A patch made largely of polar loop is an awkward place to bind. Its side chains and exposed backbone already hydrogen-bond with water, so a binder has to replace those partners in good geometry while also covering the nearby nonpolar groups. That is the problem posed by this site on a CesT family type III secretion system chaperone from an unclassified Pseudomonas, where a loop rich in serine and aspartate runs between a helix and a strand. The binder is a 69-residue minibinder.

Target sequence, which may be one domain of the protein: MDMTPAGLLVREICEYLNVDVHSSDLGVVLIEKDGQQWRIDAAEIGQRLIISSDLTTLELEGFAADYYLSMNANLELMRGAWIGLGLDKVLRLYHQESLQGLIAPQVVKILERLVGLHRHIIENKI

Starting design: SPPRTFAEVREAALSAARKGKNVIIEIEEEPTPEQVEELRAELAPYGELEVAPVRGKWNYKFTLKSDLQ

All structures and outcomes here are a model's predictions, and none has been measured.

At the start, binder residues Gly20 to Val23 run alongside the target's Asn18 to Asp20, and the binder's Lys19 forms a salt bridge with Asp20. Ile24 of the binder rests on the target's Leu30, Ile31, Glu32 and Gln37. Farther along the binder, Arg55 pairs with target Asp54, Asn59 with target Gln37, and Lys61 with target Glu32. Each variant is made from the best design so far and compared with it.

## Variant 1: A16L

With A16L, computed binding goes down. Ala16, in the binder's first helix, lies against the target's Asp20, but with leucine there the model cannot place the binder reliably. A branched hydrocarbon may be too bulky for a spot so close to a carboxylate. The starting design is kept.

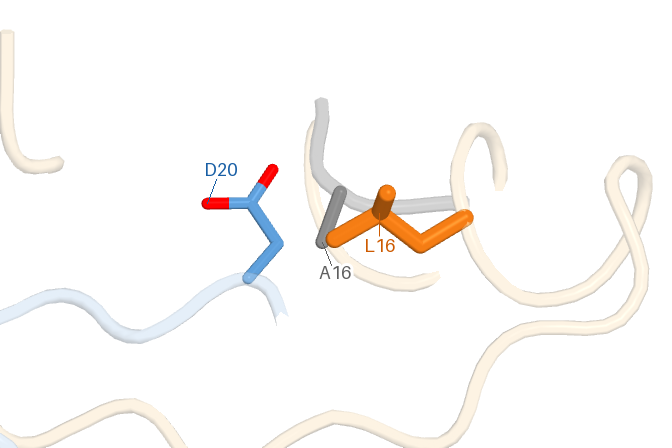
The A16L replacement beside target Asp20, with the old side chain gray, the new one orange and target residues blue. In every panel, a dashed line is a polar contact in that particular model; some don't hold up in repeat predictions, and the text doesn't count them.

## Variant 2: E8D/N22R

E8D/N22R is a far better predicted binder. Position 8, in the binder's first helix, has no lasting contact with the target as either glutamate or aspartate. At loop position 22, asparagine pairs its backbone with the target's Asn18 and Asp20, and its side chain bonds to the Asn18 backbone. Arginine keeps the backbone pairing, reaches the backbone of target Leu17 and lies against Val19.

Arginine plausibly suits this spot because its long stem can cover a nonpolar neighbor while its tip donates hydrogen bonds to exposed carbonyls. Elsewhere, the binder's Pro3 meets target His22, Glu26 bonds to target Gln37, and Arg55 touches target Thr57. The contacts point to N22R, though neither replacement is tested alone. Both are carried forward.

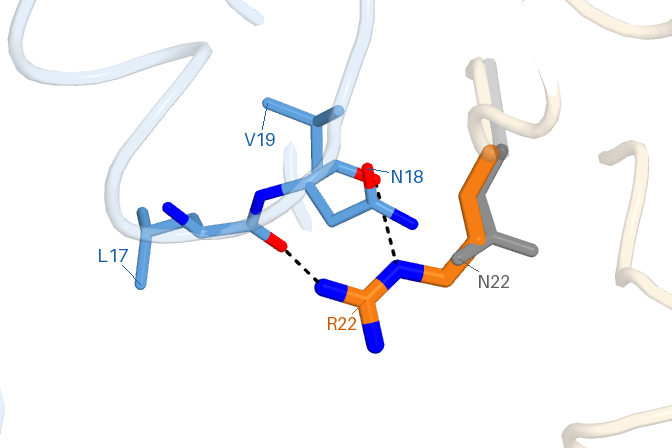
The N22R replacement with target Leu17, Asn18 and Val19.

## Variant 3: I25T/R55M

Predicted affinity is much lower for I25T/R55M, and no dependable complex emerges. Ile25, in the binder's first strand, only grazes the target's His22 and Leu30. Arg55, in a binder loop, lies against target Asp54, Thr57 and Val90 and forms a salt bridge with Asp54. Methionine cannot supply that charge, and threonine may weaken the packing around the strand. Either could be responsible, and both are dropped.

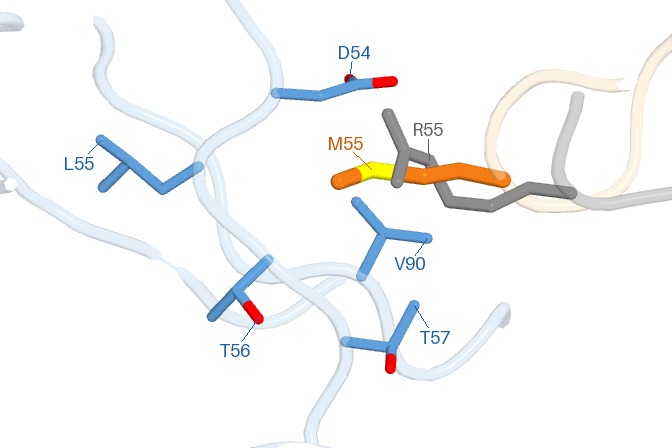
The R55M replacement with target Asp54, Leu55, Thr56, Thr57 and Val90.

## Variant 4: R4H

R4H is predicted to be very harmful. Neither arginine nor histidine at this position in the binder's N-terminal loop holds a steady contact with the target. The binder's Ala12 gains a contact with target His22, while Arg22 loses target Val19 and Arg55 loses target Thr57. These small, indirect shifts do not readily explain so large a drop. Arg4 stays.

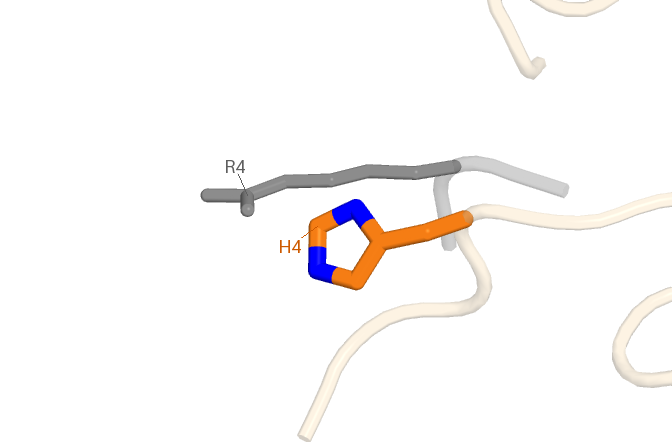
The R4H replacement, with no target residue close enough to be drawn.

## Variant 5: P2N

P2N sends computed binding sharply up. Pro2, near the tip of the binder's N-terminal loop, touches only the target's Leu26. Asparagine keeps that contact, adds contacts with Ser23 and Asp25, and hydrogen-bonds to Ser23. The binder's neighboring Ser1 now makes backbone hydrogen bonds with target Ser23 and Ser24.

Proline restricts the backbone and has no hydrogen-bond donor. Replacing it with a small amide probably lets the terminus settle along the target's polar loop, so that one replacement recruits its neighbor as well. P2N joins E8D/N22R in the best design so far.

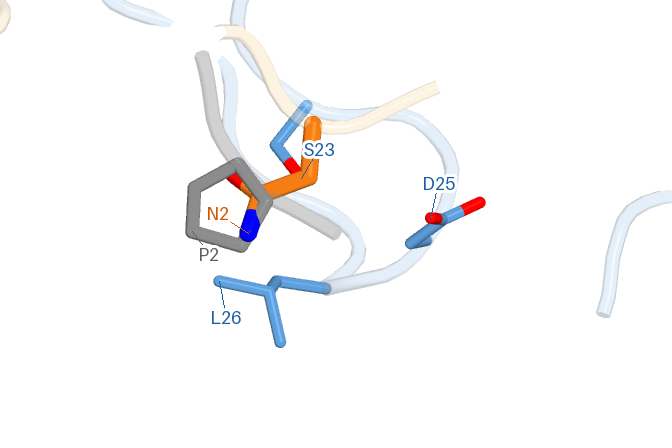
The P2N replacement with target Ser23, Asp25 and Leu26.

## Variant 6: P33D/P53R

P33D/P53R makes a much poorer predicted binder. Pro33 sits in the binder's second helix and Pro53 in its second strand, and neither position engages the target before or after. The hydrogen bond from binder Glu26 to target Gln37 disappears. Losing the prolines might loosen the fold, but the contacts do not establish a cause. The pair is rejected.

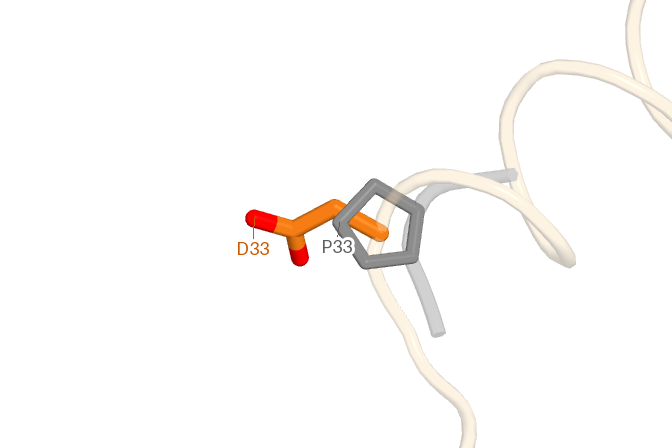
The P33D replacement, which has no target residue near enough to show.

## Variant 7: S1W/R22F

With S1W/R22F, predicted binding is greatly reduced and the binder's placement becomes uncertain. In the best design so far, terminal Ser1 bonds through its backbone to the target's Ser23, Ser24 and Asp25, and the Arg22 side chain bonds to the backbones of target Leu17 and Asn18. Tryptophan could crowd the terminal contacts, and phenylalanine has no donor to offer those carbonyls. The blame cannot be divided, and neither is kept.

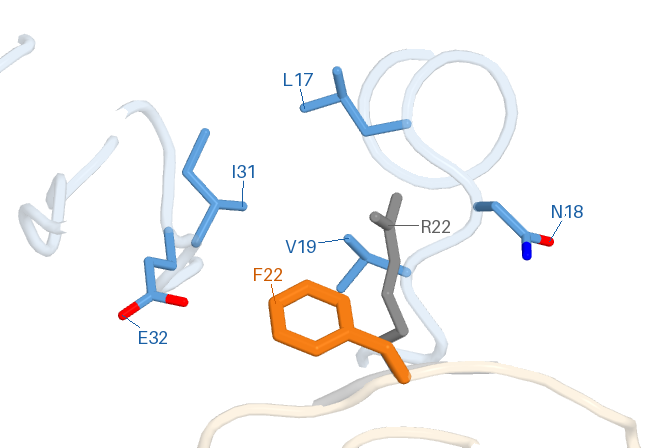
The R22F replacement with target Leu17, Asn18, Val19, Ile31 and Glu32.

## Variant 8: R4H/V54I

Computed binding falls steeply with R4H/V54I, leaving no trustworthy arrangement of the two chains. Arg4 in the binder's N-terminal loop and Val54 in its second strand both lack steady target contacts. R4H is already unfavorable alone, so this says little about the slightly larger isoleucine. Both are discarded.

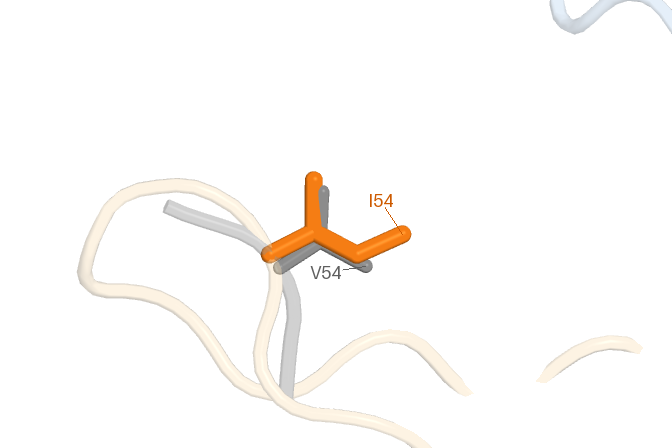
The V54I replacement, too far from the target for any of its residues to be drawn.

## Variant 9: A13L

A13L gives a far lower predicted affinity. Position 13, in the binder's first helix, makes no steady target contact with either side chain, yet the interface rearranges. The binder's Asn2 gains a hydrogen bond to target Asp25, Ala12 touches target His22, and the Ile24 backbone bonds to target Ser23. Meanwhile, binder Ser1 loses its bonds to Ser23 and Ser24. The larger side chain may disturb the binder's own packing and displace its terminus, a cost the new contacts apparently do not repay. Ala13 remains.

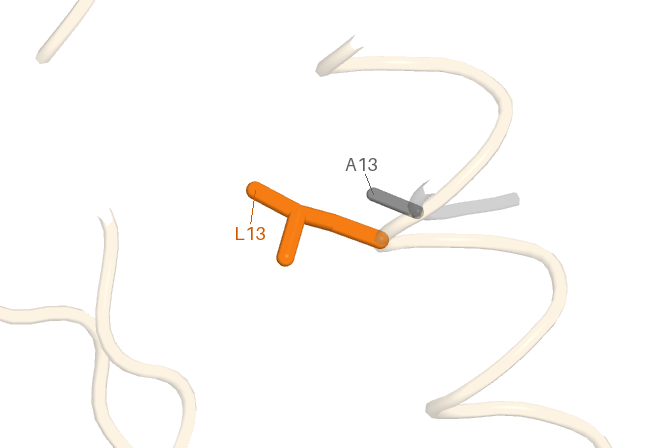
The A13L replacement, with no target residue within drawing range.

## Variant 10: A13L/P53R

A13L/P53R is also predicted to be strongly harmful. Both positions, in the binder's first helix and second strand, stay clear of the target. As with A13L alone, binder Ser1 lets go of target Ser23 and Ser24. The binder's Arg55 also comes close to the target's Arg92, a potentially repulsive pairing. P53R evidently does not rescue A13L, and the variant is set aside.

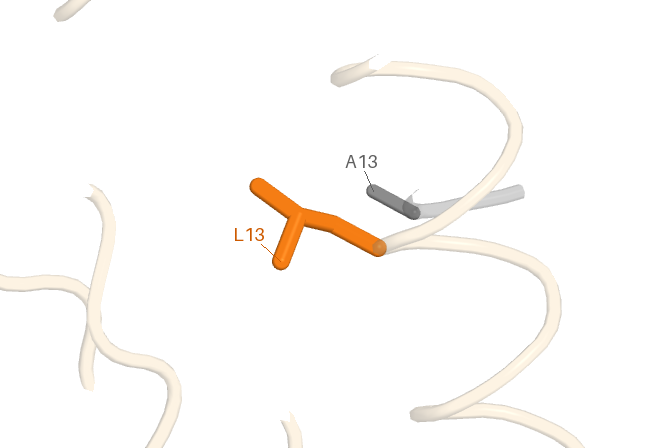
The A13L replacement in the A13L/P53R variant, with no target residue close enough to appear.

## Variant 11: P53R

For P53R alone, predicted binding is much reduced. This position in the binder's second strand still makes no steady target contact, but Asn2 no longer rests against target Ser23, and Glu26 loses its bond to target Gln37. Proline may help hold the strand in shape, which would fit the poor showing of every variant containing P53R, although the contacts alone cannot confirm it. Pro53 is retained.

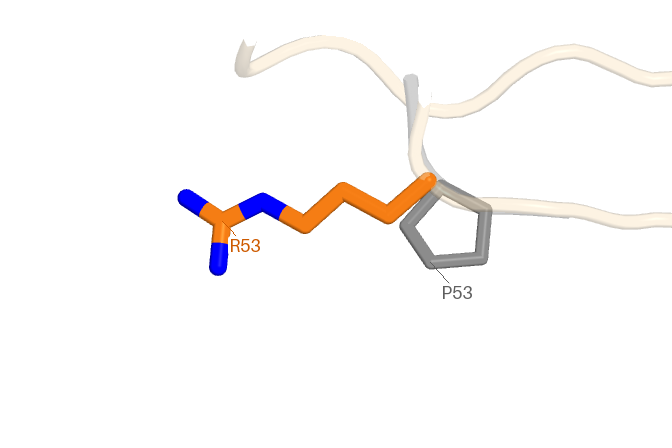
The P53R replacement, with no target residue near enough to be shown.

## Variant 12: G20S

G20S lowers computed binding substantially. The backbone at this binder loop position bonds to the target's Asn18 with either residue. Farther away, binder Ala12 gains a contact with target His22, and Ser1 loses its bonds to target Ser23 and Ser24. Glycine allows backbone angles that strain other residues, so serine may distort the turn and shift how the binder sits. Gly20 stays.

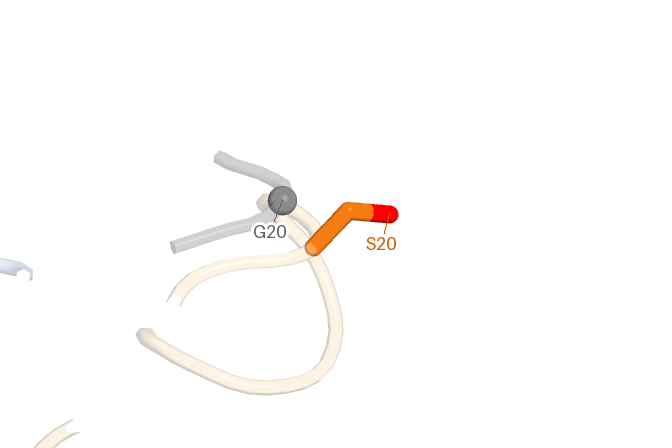
The G20S replacement, with no target residue close enough to be drawn.

## Variant 13: E26A/K61L

E26A/K61L is a far poorer predicted binder, for which the model finds no convincing position. Glu26, in the binder's first strand, hydrogen-bonds to the target's Gln37. Lys61, in its third strand, lies against target Glu32 and forms a salt bridge with it. Alanine and leucine can provide neither bond, which probably leaves these polar target groups without suitable partners. The separate costs are unknown, and both original residues are kept.

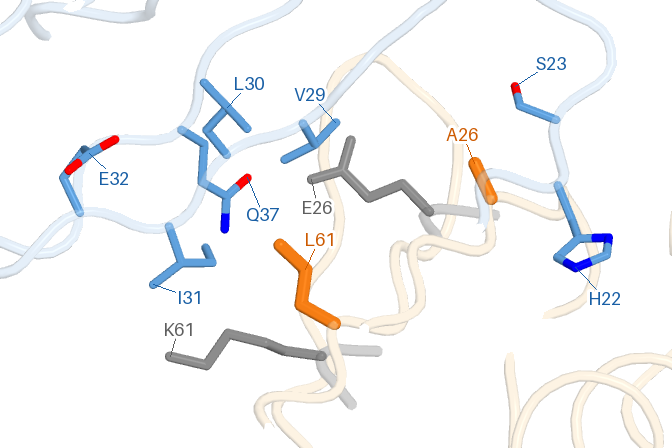
The E26A/K61L replacements with target residues including Leu30, Ile31, Glu32 and Gln37.

## Variant 14: S1P/S15H

Predicted affinity is far lower with S1P/S15H, and the modelled complex is unreliable. The binder's Ser1 bonds through its backbone to the target's Ser23, Ser24 and Asp25, and a proline ring would constrain that backbone. Ser15, in the binder's first helix, just brushes target Asp20, where histidine may be too large. Either explanation is possible, and neither replacement is adopted.

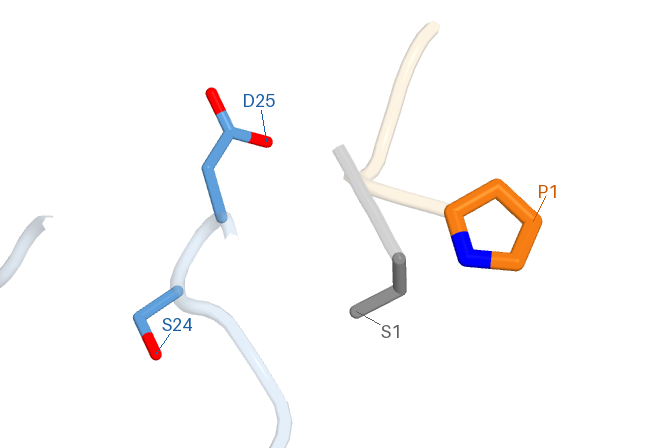
The S1P replacement with target Ser24 and Asp25.

## Variant 15: R22L

R22L is predicted to be highly harmful, and the binder no longer docks with any certainty. Leucine could in principle cover the target's Val19, but its side chain cannot bond to the backbones of Leu17 and Asn18 as arginine does. Asparagine and arginine at this binder loop position both give a defined complex, whereas the variants with leucine or phenylalanine do not. This suggests that a side-chain hydrogen-bond donor matters here. Arg22 is kept.

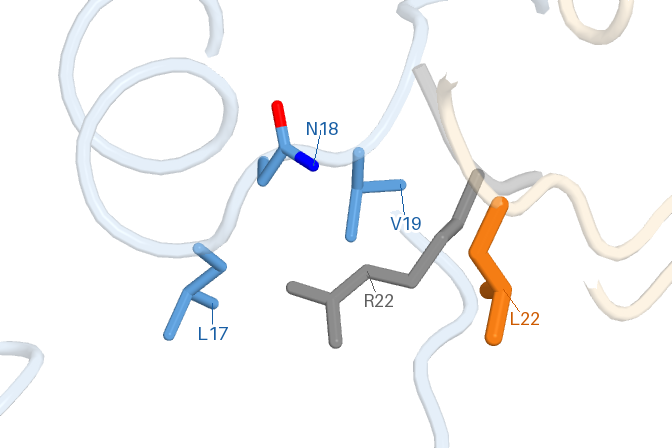
The R22L replacement with target Leu17, Asn18 and Val19.

## Variant 16: A16K/I25Y

With A16K/I25Y, computed binding goes far down, again without a credible complex. Ala16 of the binder's first helix lies against target Asp20, and Ile25 of its first strand lightly touches target His22 and Leu30. Lysine might seem a natural partner for aspartate, but this result and A16L are both consistent with too little room at position 16. Tyrosine could equally be disrupting the packing at position 25. Both replacements are dropped.

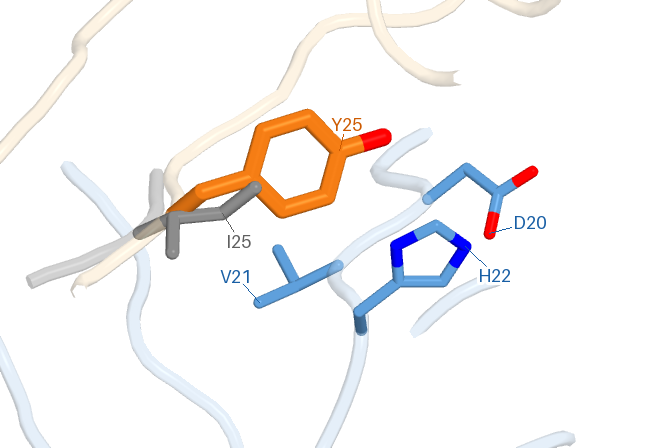
The I25Y replacement with target Asp20, Val21 and His22.

## What the predictions favor

The best design overall carries P2N/E8D/N22R. It is a far better predicted binder than the starting design, and its interface is modelled with confidence.

Final design: SNPRTFADVREAALSAARKGKRVIIEIEEEPTPEQVEELRAELAPYGELEVAPVRGKWNYKFTLKSDLQ

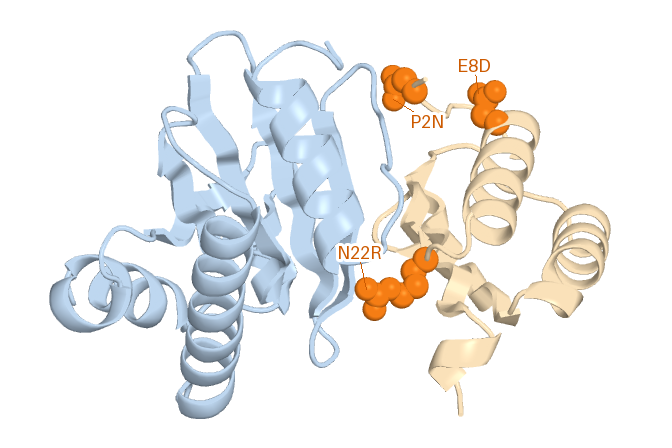
The whole final complex, with the target pale blue, the binder pale orange and the side chains that differ from the start as orange spheres.

The predictions favor a binder that follows the target's polar loop with hydrogen bonds at both ends. At one end, binder position 22 appears to need a donor for the backbones of target Leu17 and Asn18, with arginine also covering Val19. At the other, a small polar residue, asparagine, at binder position 2 meets target Ser23, Asp25 and Leu26, while the backbone of Ser1 bonds along the same stretch.

Between them, the models favor a small Ala16 against target Asp20 and a glycine at binder position 20. The binder's Ile24 supplies nonpolar contact with target Leu30 and Ile31, and its Glu26 and Asn59 bond to target Gln37. Positive side chains meet the target's acids: Lys19 with Asp20, Lys21 with Glu15, Arg55 with Asp54 and Lys61 with Glu32. None of these supporting strand contacts or salt bridges is tested in isolation.

The predictions argue against trading polar partners for nonpolar ones, adding bulk at binder positions 13 and 16, or disturbing the N-terminal backbone. They also favor keeping the binder's Arg4 and Pro53, where replacements greatly reduce computed binding even though neither residue steadily touches the target.